# Reading an antibody interface on a DUF4143 protein

The target is a DUF4143 domain-containing protein from Cyclonatronum, and the sequence used here may represent just one domain. The site is made mostly of two loop segments, bordered by strand residues and a little helix.

Target sequence: MKKATPSQKKVLSQLIFIESFNTLMSETGLQRGELRDDLIQLINADFIHVFEPATFRQVYAYDSDRLDLFCFRATSRGLAQR

The binder is an antibody Fv with a heavy chain (HC) and a light chain (LC).

Starting design: VH: EVQLVESGGGVVQPGRSLRLSCAASEFTDRLIVDHWVRQAPGKGLEWVALISVIGGVKYYADSVKGRFTISRDNSKNTLYLQMNSLRAEDTAVYYCAREEFDRIDPYDGMEVWGQGTTVTVSS VL: EIVMTQSPAFMSATPGDKVNISCKASQDISKALNWYQQKPGEAAIFIIQEASKRRPGISPRFSGSGYGTDFTLTINNIESEDAAYYFCLQDDKSPFTFGGGTKVEIK

The predicted pose of the binder on its target:
């Protein structure tokens, strides 16, 4: 089980409720590339899930270069890392 | 209990522009996806566009992409449809419709609809 | 774009009948299929969510089934107030698309 990094914990703290990529960028202060890399690692660790913003259905396949098209929410395991 | 009221319909010549408005009676802290749906005389329903409150995501039907712009002014609780380069086939009753989602269980559908506003495009 | 094909386009029914309306998707949409009822001159009413979940306040005479590409709206013990157009809508992938509609008349 991986432990969340300090920047990843900052992201997780913003994902108690579902939030967009752009909101995460503004609230965490992370640059686009930093946020993208943190989100990929958090998804792979099952600390967050990905959702379609038009339907709010969970997405299991996505283009990692286009995470800006989605929104996210922390899992119980992810929230425990904060 | 939210009510949606459309306005801005009318008769216009092809190639002209028109802006539709949809006023919502109540503000909400729920997640919202607003839609425009149209119905040509004697025809079925056609989905036109949506705007999600989260992420600023906008999607359009292929038939209107590049000509129509959906937008929302949250301070006025009002949804808009800017329709440019109008064509005869855009003649329809235009409805706004709303999905509201619980932040915990975020799936729903177009529960609330307005009464419609009529757009006629003719020479 | 996902094409939704409804059949029949129209039907006539007698009060008390059981009516089935078919909706077929051009590709797998799992259960992302909603049903709407529209009476002439009115806005649509949302009746069935996610292929089979009846919305609050909708008569238990209405039910939905299906998964993947083939979906059915069923109206049991049809009544005169059920005369309307019925539309399926897929919301699996943008652009969202309606079926062509089914007009139901009651004798």
């Amino acid at each position: 089980m991986k432990k969340a990094t300090p920047s990843q914990k900052k992201v997780l703290s913003q994902l108690i409720f579902i939030e967009s990529f752009n909101t995460l960028m503004s609230e965490t202060g992370l640059q686009r590339g930093e946020l993208r890399d943190d989100l990929i690692q958090l998804i792979n660790a099952d600390f967050i899930h990905v959702f379609e913003p038009a339907t709010f259905r969970q997405v299991y396949a996505y283009d990692s270069d286009r995470l800006d098209l989605f929104c996210f929410r922390a899992t119980s395991r992810g929230l425990a890392q904060r | 209990e939210v009510q949606l009221v459309e306005s801005g319909g009318g008769v216009v010549q092809p190639g002209r522009s028109l802006r539709l408005s949809c006023a919502a009676s109540e503000f909400t802290d729920r997640l919202i996806v607003d839609h425009w749906v149209r119905q040509a005389p004697g025809k079925g329903l056609e989905w036109v566009a949506l705007i999600s409150v989260i992420g600023g995501v906008k999607y359009y039907a292929d038939s209107v992409k590049g000509r129509f712009t959906i937008s929302r002014d949250n301070s006025k609780n009002t949804l808009y449809l800017q329709m440019n380069s109008l064509r005869a086939e855009d003649t329809a009753v235009y409805y706004c419709a709303r999905e509201e989602f619980d932040r915990i269980d975020p799936y729903d559908g177009m529960e609330v609809w307005g009464q419609g506003t009529t757009v006629t495009v003719s020479s | 774009e996902i094409v939704m094909t409804q059949s029949p386009a129209f039907m006539s029914a007698t009060p008390g009948d059981k009516v089935n309306i078919s909706c077929k998707a051009s590709q797998d949409i799992s259960k992302a299929l909603n049903w709407y009822q529209q009476k002439p001159g009115e806005a649509a009413i949302f009746i069935i969510q996610e292929a089979s979940k009846r919305r609050p306040g909708i008569s238990p005479r209405f039910s939905g089934s299906g998964y993947g590409t083939d979906f059915t709206l069923t109206i049991n013990n049809i009544e005169s107030e059920d005369a309307a157009y019925y539309f399926c809508l897929q919301d699996d992938k943008s652009p969202f698309t309606f079926g062509g509609g089914t007009k139901v008349e009651i004798k």

Numbering runs sequentially along each chain, and residues without an HC or LC prefix belong to the target. All structures and outcomes here are model predictions, and none is an experimental measurement. Each mutant is made from, and compared with, the current lead, which at first is the starting design.

## The loops facing A54 to R57

What happens with HC F101->H + LC D91->L, in CDR-H3 and CDR-L3? The modelled interface deteriorates. In the current lead, HC F101 rests against the target's F56, while LC D91 forms a salt bridge and a backbone hydrogen bond with R57. Histidine is more polar than phenylalanine and leucine has no charge, so either could be responsible. The mutant cannot be placed reliably on the target.

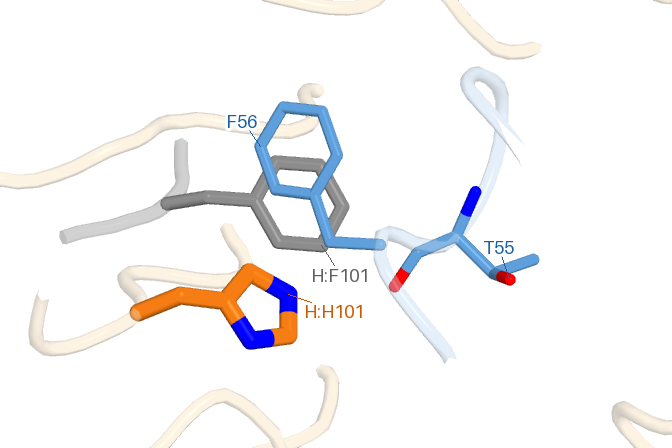
HC F101->H near the target's T55 and F56, with the old side chain in gray, the new one in orange and target residues in blue. These views use one predicted model apiece and draw its polar contacts as dashes; the text follows the consensus of the predictions, so the two can differ.

How does HC L50->F fare in CDR-H2? It is expected to hurt. The leucine sits against A54, and with phenylalanine the binding mode becomes uncertain. Both are hydrophobic, so the ring's size or shape is the likelier problem.

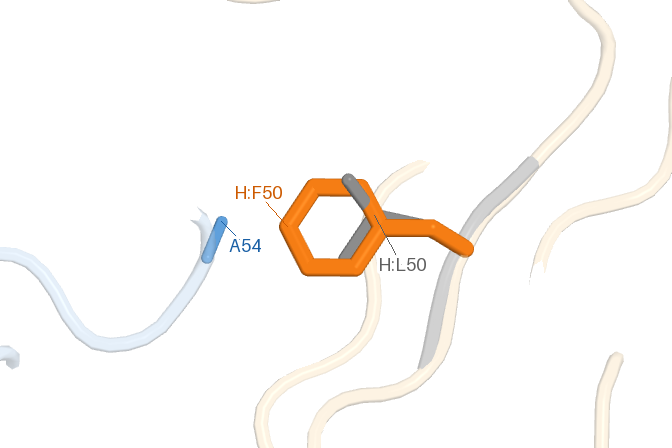
HC L50->F near the target's A54, with the mutant laid onto the earlier design's pose.

What about HC F101->T on its own? This replacement is predicted to diminish binding, and no dependable pose emerges. Threonine is short and partly polar, and probably cannot cover F56 as an aromatic ring does. That would also fit the histidine mutant.

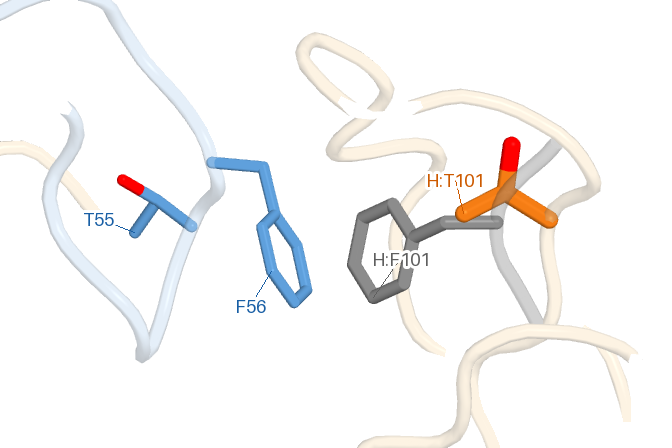
HC F101->T near the target's T55 and F56, with the mutant laid onto the earlier design's pose.

Does HC L31->R + LC D91->E, in CDR-H1 and CDR-L3, help or hurt? The pair is expected to hurt. Arginine brings charge where leucine lay against F56, and glutamate keeps the acid that paired with R57 but lengthens its reach. Without a trustworthy pose, neither change can be singled out.

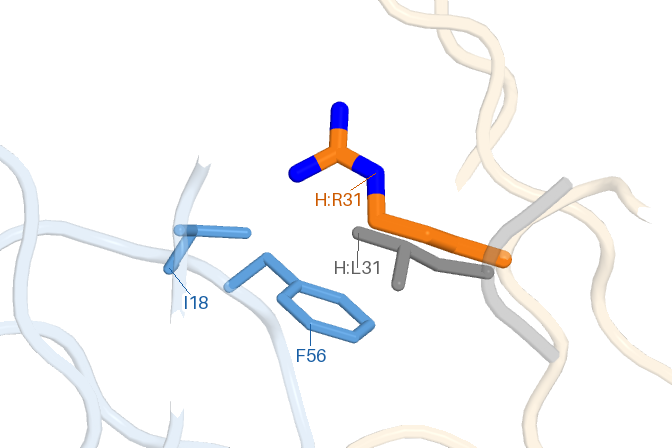
HC L31->R beside the target's I18 and F56.

## CDR-H3 and CDR-L3

What does HC M110->K do in CDR-H3? The modelled interface improves greatly, and this mutant becomes the current lead. Neither methionine nor lysine makes a lasting contact with the target, so contacts at this position do not explain the gain. An indirect effect on the loop's conformation is one possibility.

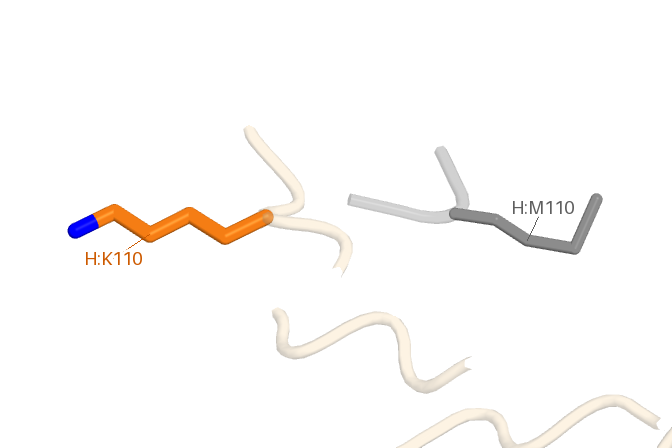
HC M110->K, with the old binder laid onto the new pose and no target residue close enough to draw.

Staying in that loop, how does HC R103->S turn out? It is predicted to diminish binding. In the current lead, the arginine forms a salt bridge with E19, whereas serine only grazes F17 and I18. The target's acid seems to favor a long, positively charged partner.

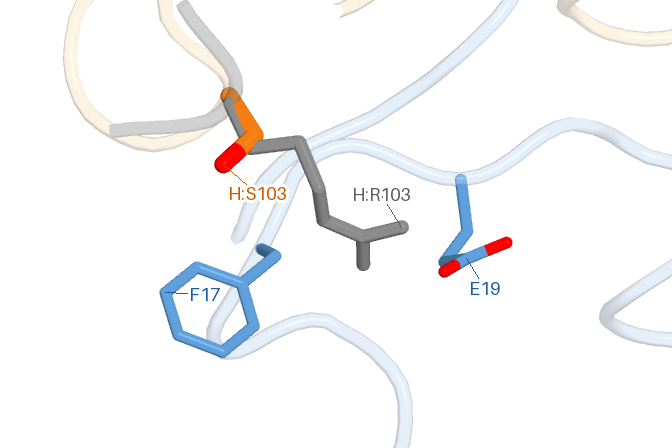
HC R103->S beside the target's F17 and E19.

What follows from LC F96->G in CDR-L3? The modelled interface deteriorates. The phenylalanine leans on T55, and glycine has no side chain to take its place. HC Y59 also stops resting against E52, which suggests that removing the ring unsettles the surrounding fit.

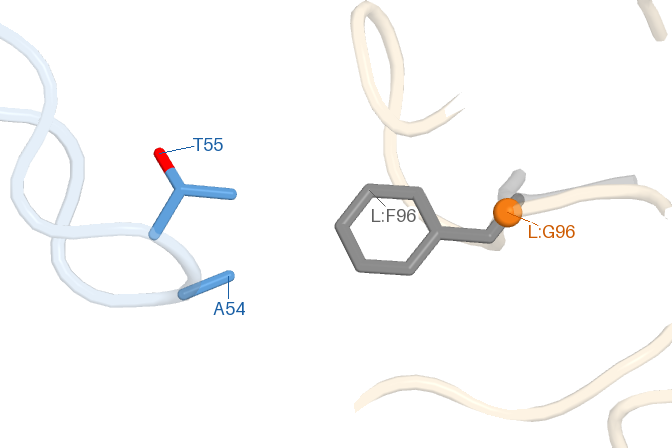
LC F96->G near the target's A54 and T55.

## CDR-H2 and the loops around it

Is HC I54->V + LC A32->S, in CDR-H2 and CDR-L1, a gain or a loss? It is expected to hurt. HC I54 nestles among I18, E19, S20, P53, F56 and C71, and the shorter valine keeps all but P53. LC S32 hydrogen-bonds to R57, which alanine only brushed. Elsewhere, HC V33 meets F56 and HC Y59 loses its packing with E52. The new contacts apparently do not repay the losses, though the two replacements cannot be judged separately.

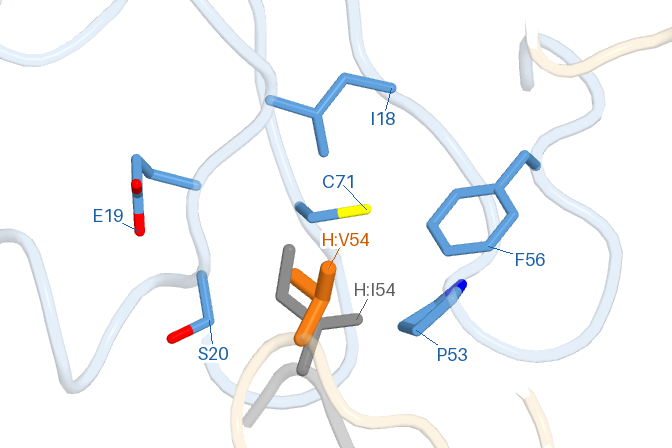
HC I54->V among the target's I18, E19, S20, P53, F56 and C71.

Where does HC L50->I + HC R103->E lead? The modelled interface deteriorates sharply, leaving no credible pose. Glutamate puts a negative charge where arginine paired with E19, so repulsion is plausible, in keeping with the serine result. Isoleucine branches closer to the backbone than leucine and may also fit poorly against A54.

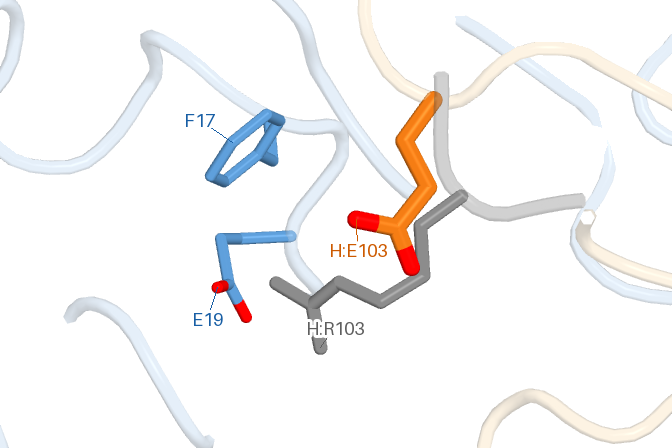
HC R103->E beside the target's F17 and E19.

What is the effect of HC I104->L in CDR-H3? It is predicted to diminish binding. The backbone hydrogen bond to R73 survives, and leucine even adds contact with F17, so the contacts do not account for the result. Isoleucine's branching may suit the loop's shape better.

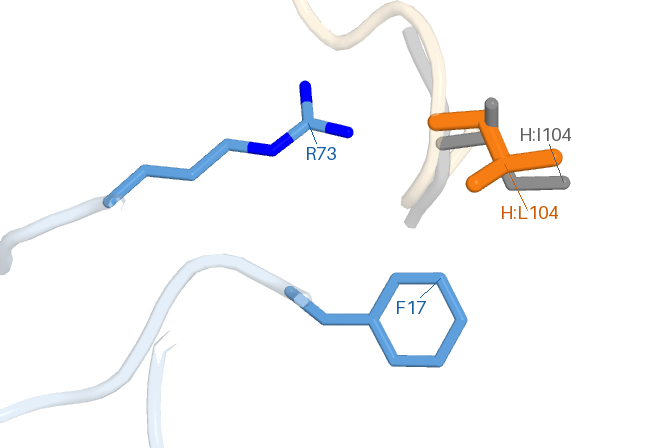
HC I104->L near the target's F17 and R73.

How does CDR-H2 respond to HC S52->F + HC I54->R? The pair is expected to hurt badly, and the mutant has no well-defined placement. The small serine lay against P53 and hydrogen-bonded to its backbone, while the isoleucine occupied a largely nonpolar patch. A bulky ring could crowd the first spot, and a charge could be poorly accommodated in the second.

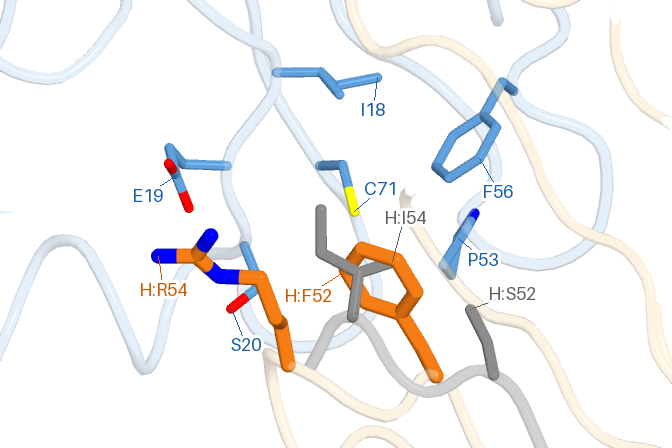
HC S52->F + HC I54->R near the target's I18, E19, S20, P53, F56 and C71.

What comes of HC Y59->F + LC D91->S, in CDR-H2 and CDR-L3? The modelled interface deteriorates. Without its hydroxyl, HC F59 stays on A54 but gives up both the hydrogen bond and the packing with E52. LC S91 still hydrogen-bonds to R57, but loses the salt bridge and the contact with T55. HC V33 gains F56 and HC F101 gains T55, yet these apparently fail to offset the polar losses.

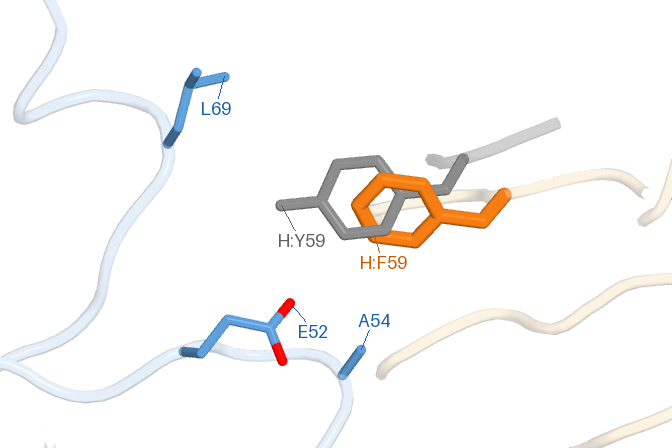
HC Y59->F near the target's E52, A54 and L69.

And HC K110->M + LC D92->K, in CDR-H3 and CDR-L3? This mutant is predicted to diminish binding greatly, and its position on the target is unresolved. Restoring methionine undoes the earlier gain, which could be explanation enough. LC D92 also lies just within reach of R57, where a lysine might be repelled.

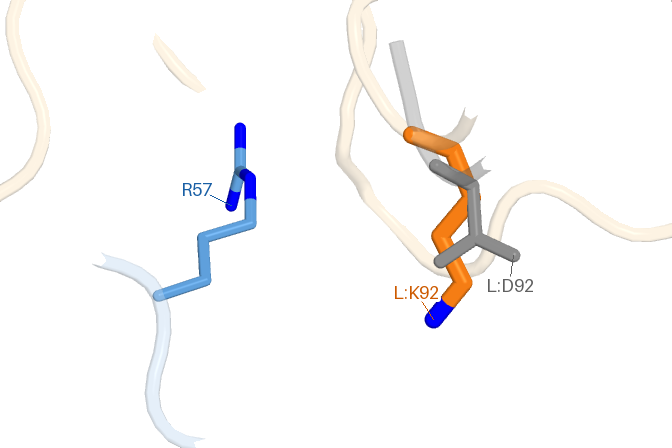
LC D92->K beside the target's R57.

What do HC S52->G + HC I104->T do together? The modelled interface deteriorates severely, with no convincing pose. Glycine removes the side chain that met P53 and makes CDR-H2 more flexible. Threonine could still offer its backbone to R73, but it is smaller and more polar than isoleucine. Either change may contribute.

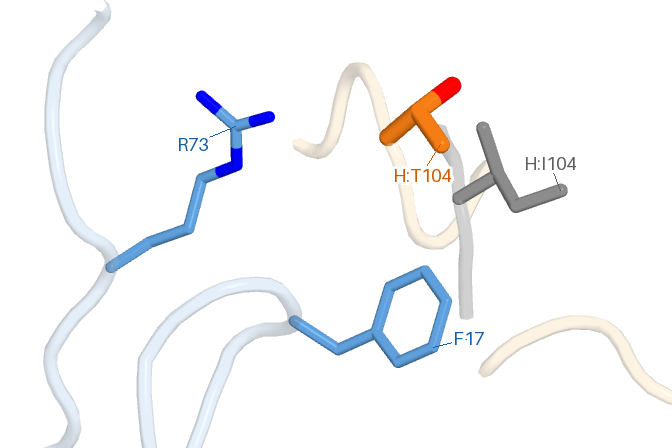
HC I104->T near the target's F17 and R73.

How does HC S52->A + HC G55->A play out in CDR-H2? The pair is predicted to boost binding and joins HC K110 in the current lead. HC A52 gives up the serine's hydrogen bond but stays against P53. HC A55 now touches P53 too, where glycine only skimmed S20 and N22.

The neighbors adjust as well. HC I54 trades its packing with S20 and P53 for a backbone hydrogen bond to S20, HC V57 reaches L69, and HC Y59 loses its hydrogen bond to E52. Small methyl groups probably suit the nonpolar proline ring, though neither alanine is tested alone.

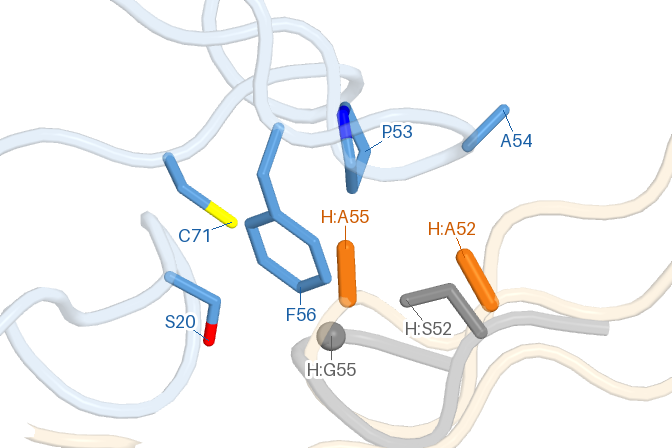
HC S52->A + HC G55->A near the target's S20, P53, A54, F56 and C71.

## The rim of the interface

What results from HC E99->T + HC Y107->E in CDR-H3? The modelled interface improves, and both replacements are carried into the current lead. HC E99 had only glancing contact with A54, as did HC Y107 with F51, F56 and Q58. Neither new residue touches the target consistently, and HC I54 loses contact with I18. The contacts leave this gain unexplained, although relocating a negative charge might benefit the loop.

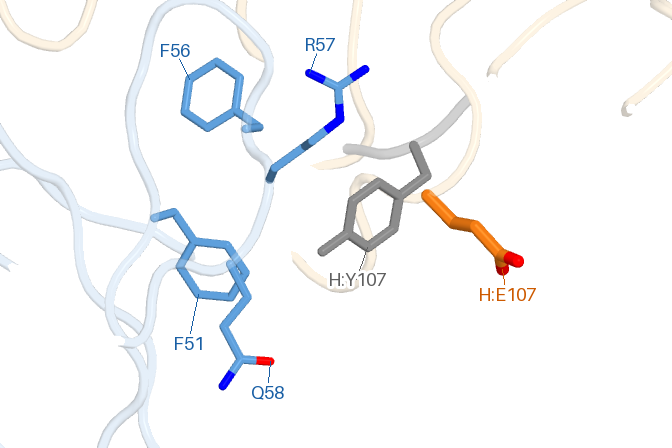
HC Y107->E near the target's F51, F56, R57 and Q58.

What does HC L31->T change in CDR-H1? Predicted binding stays about the same, and the current lead keeps its leucine. Threonine holds on to F56 but lets go of I18, which HC I54 picks up. HC Y59 regains its packing and hydrogen bond with E52, while HC V33 loses F56, HC I54 loses E19 and HC V57 loses P53. These exchanges appear to balance out.

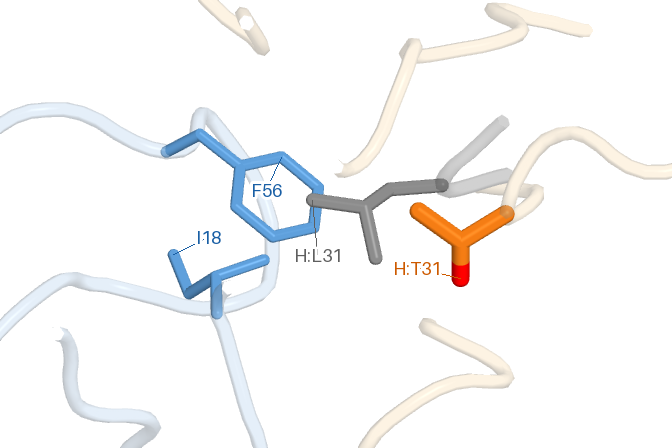
HC L31->T beside the target's I18 and F56.

How does HC V57->P + LC E50->D, in CDR-H2 and CDR-L2, compare? It is expected to hurt. Proline keeps the valine's contact with P53 but not with L69, and HC I54 loses its backbone hydrogen bond to S20. The shorter LC D50 still forms the salt bridge with R57. The visible losses thus point toward proline reshaping CDR-H2, but the pairing leaves that unproven.

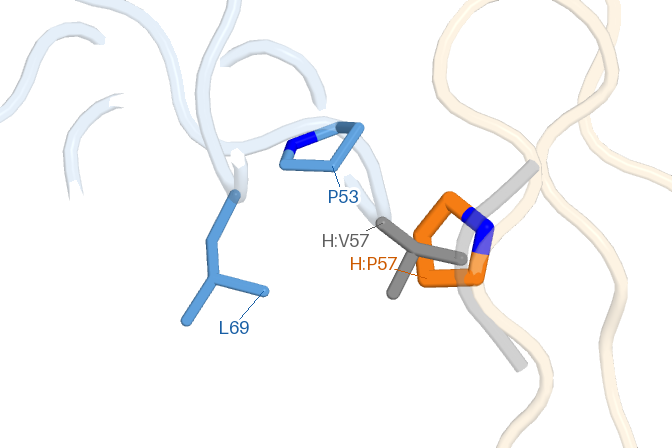
HC V57->P near the target's P53 and L69.

## The interface as a whole

The best design carries HC S52->A + HC G55->A + HC E99->T + HC Y107->E + HC M110->K. Its modelled interface is confidently placed and greatly improved over the start.

Final design: VH: EVQLVESGGGVVQPGRSLRLSCAASEFTDRLIVDHWVRQAPGKGLEWVALIAVIAGVKYYADSVKGRFTISRDNSKNTLYLQMNSLRAEDTAVYYCARTEFDRIDPEDGKEVWGQGTTVTVSS VL: EIVMTQSPAFMSATPGDKVNISCKASQDISKALNWYQQKPGEAAIFIIQEASKRRPGISPRFSGSGYGTDFTLTINNIESEDAAYYFCLQDDKSPFTFGGGTKVEIK

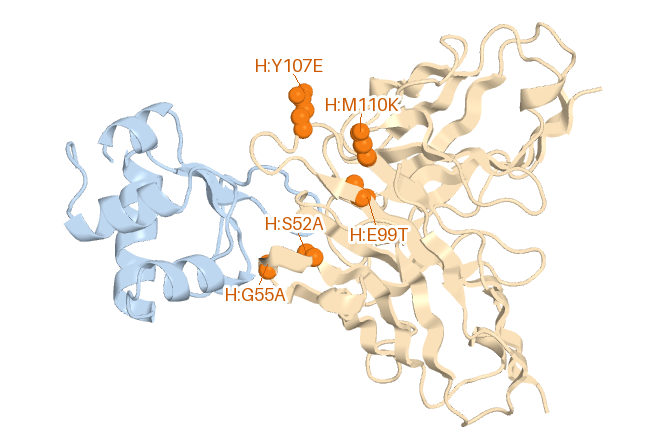
The whole final complex, with the target in pale blue, the binder in pale orange and side chains that differ from the start as orange spheres.

The predictions favor a nonpolar cover over the target's P53 to F56. Around F56 sit HC L31, HC V33, HC I54, HC F101 and HC P106. The aromatic rings of HC F101 and LC F96, both against T55, are worth keeping, as is HC L50 against A54, while HC position 31 also tolerates threonine. Beside P53, the favored combination is small alanines at HC positions 52 and 55, with HC V57 extending to L69.

Around that cover, the predictions favor complementary charges: HC R103 for E19, and the acids LC E50 and LC D91 for R57. Every replacement of LC D91 fares worse, though always alongside another change. Isoleucine is preferred at HC position 104, next to F17 and R73. Lysine at HC position 110 and the pair HC T99 and HC E107 are also favored, despite making no stable target contact.

The predictions argue against trimming those aromatic rings, putting a ring at HC position 50 or removing the positive charge facing E19. Paired replacements also suggest avoiding bulk or glycine at HC position 52, charge at HC position 54, proline at HC position 57 and a positive charge beside the target's R57.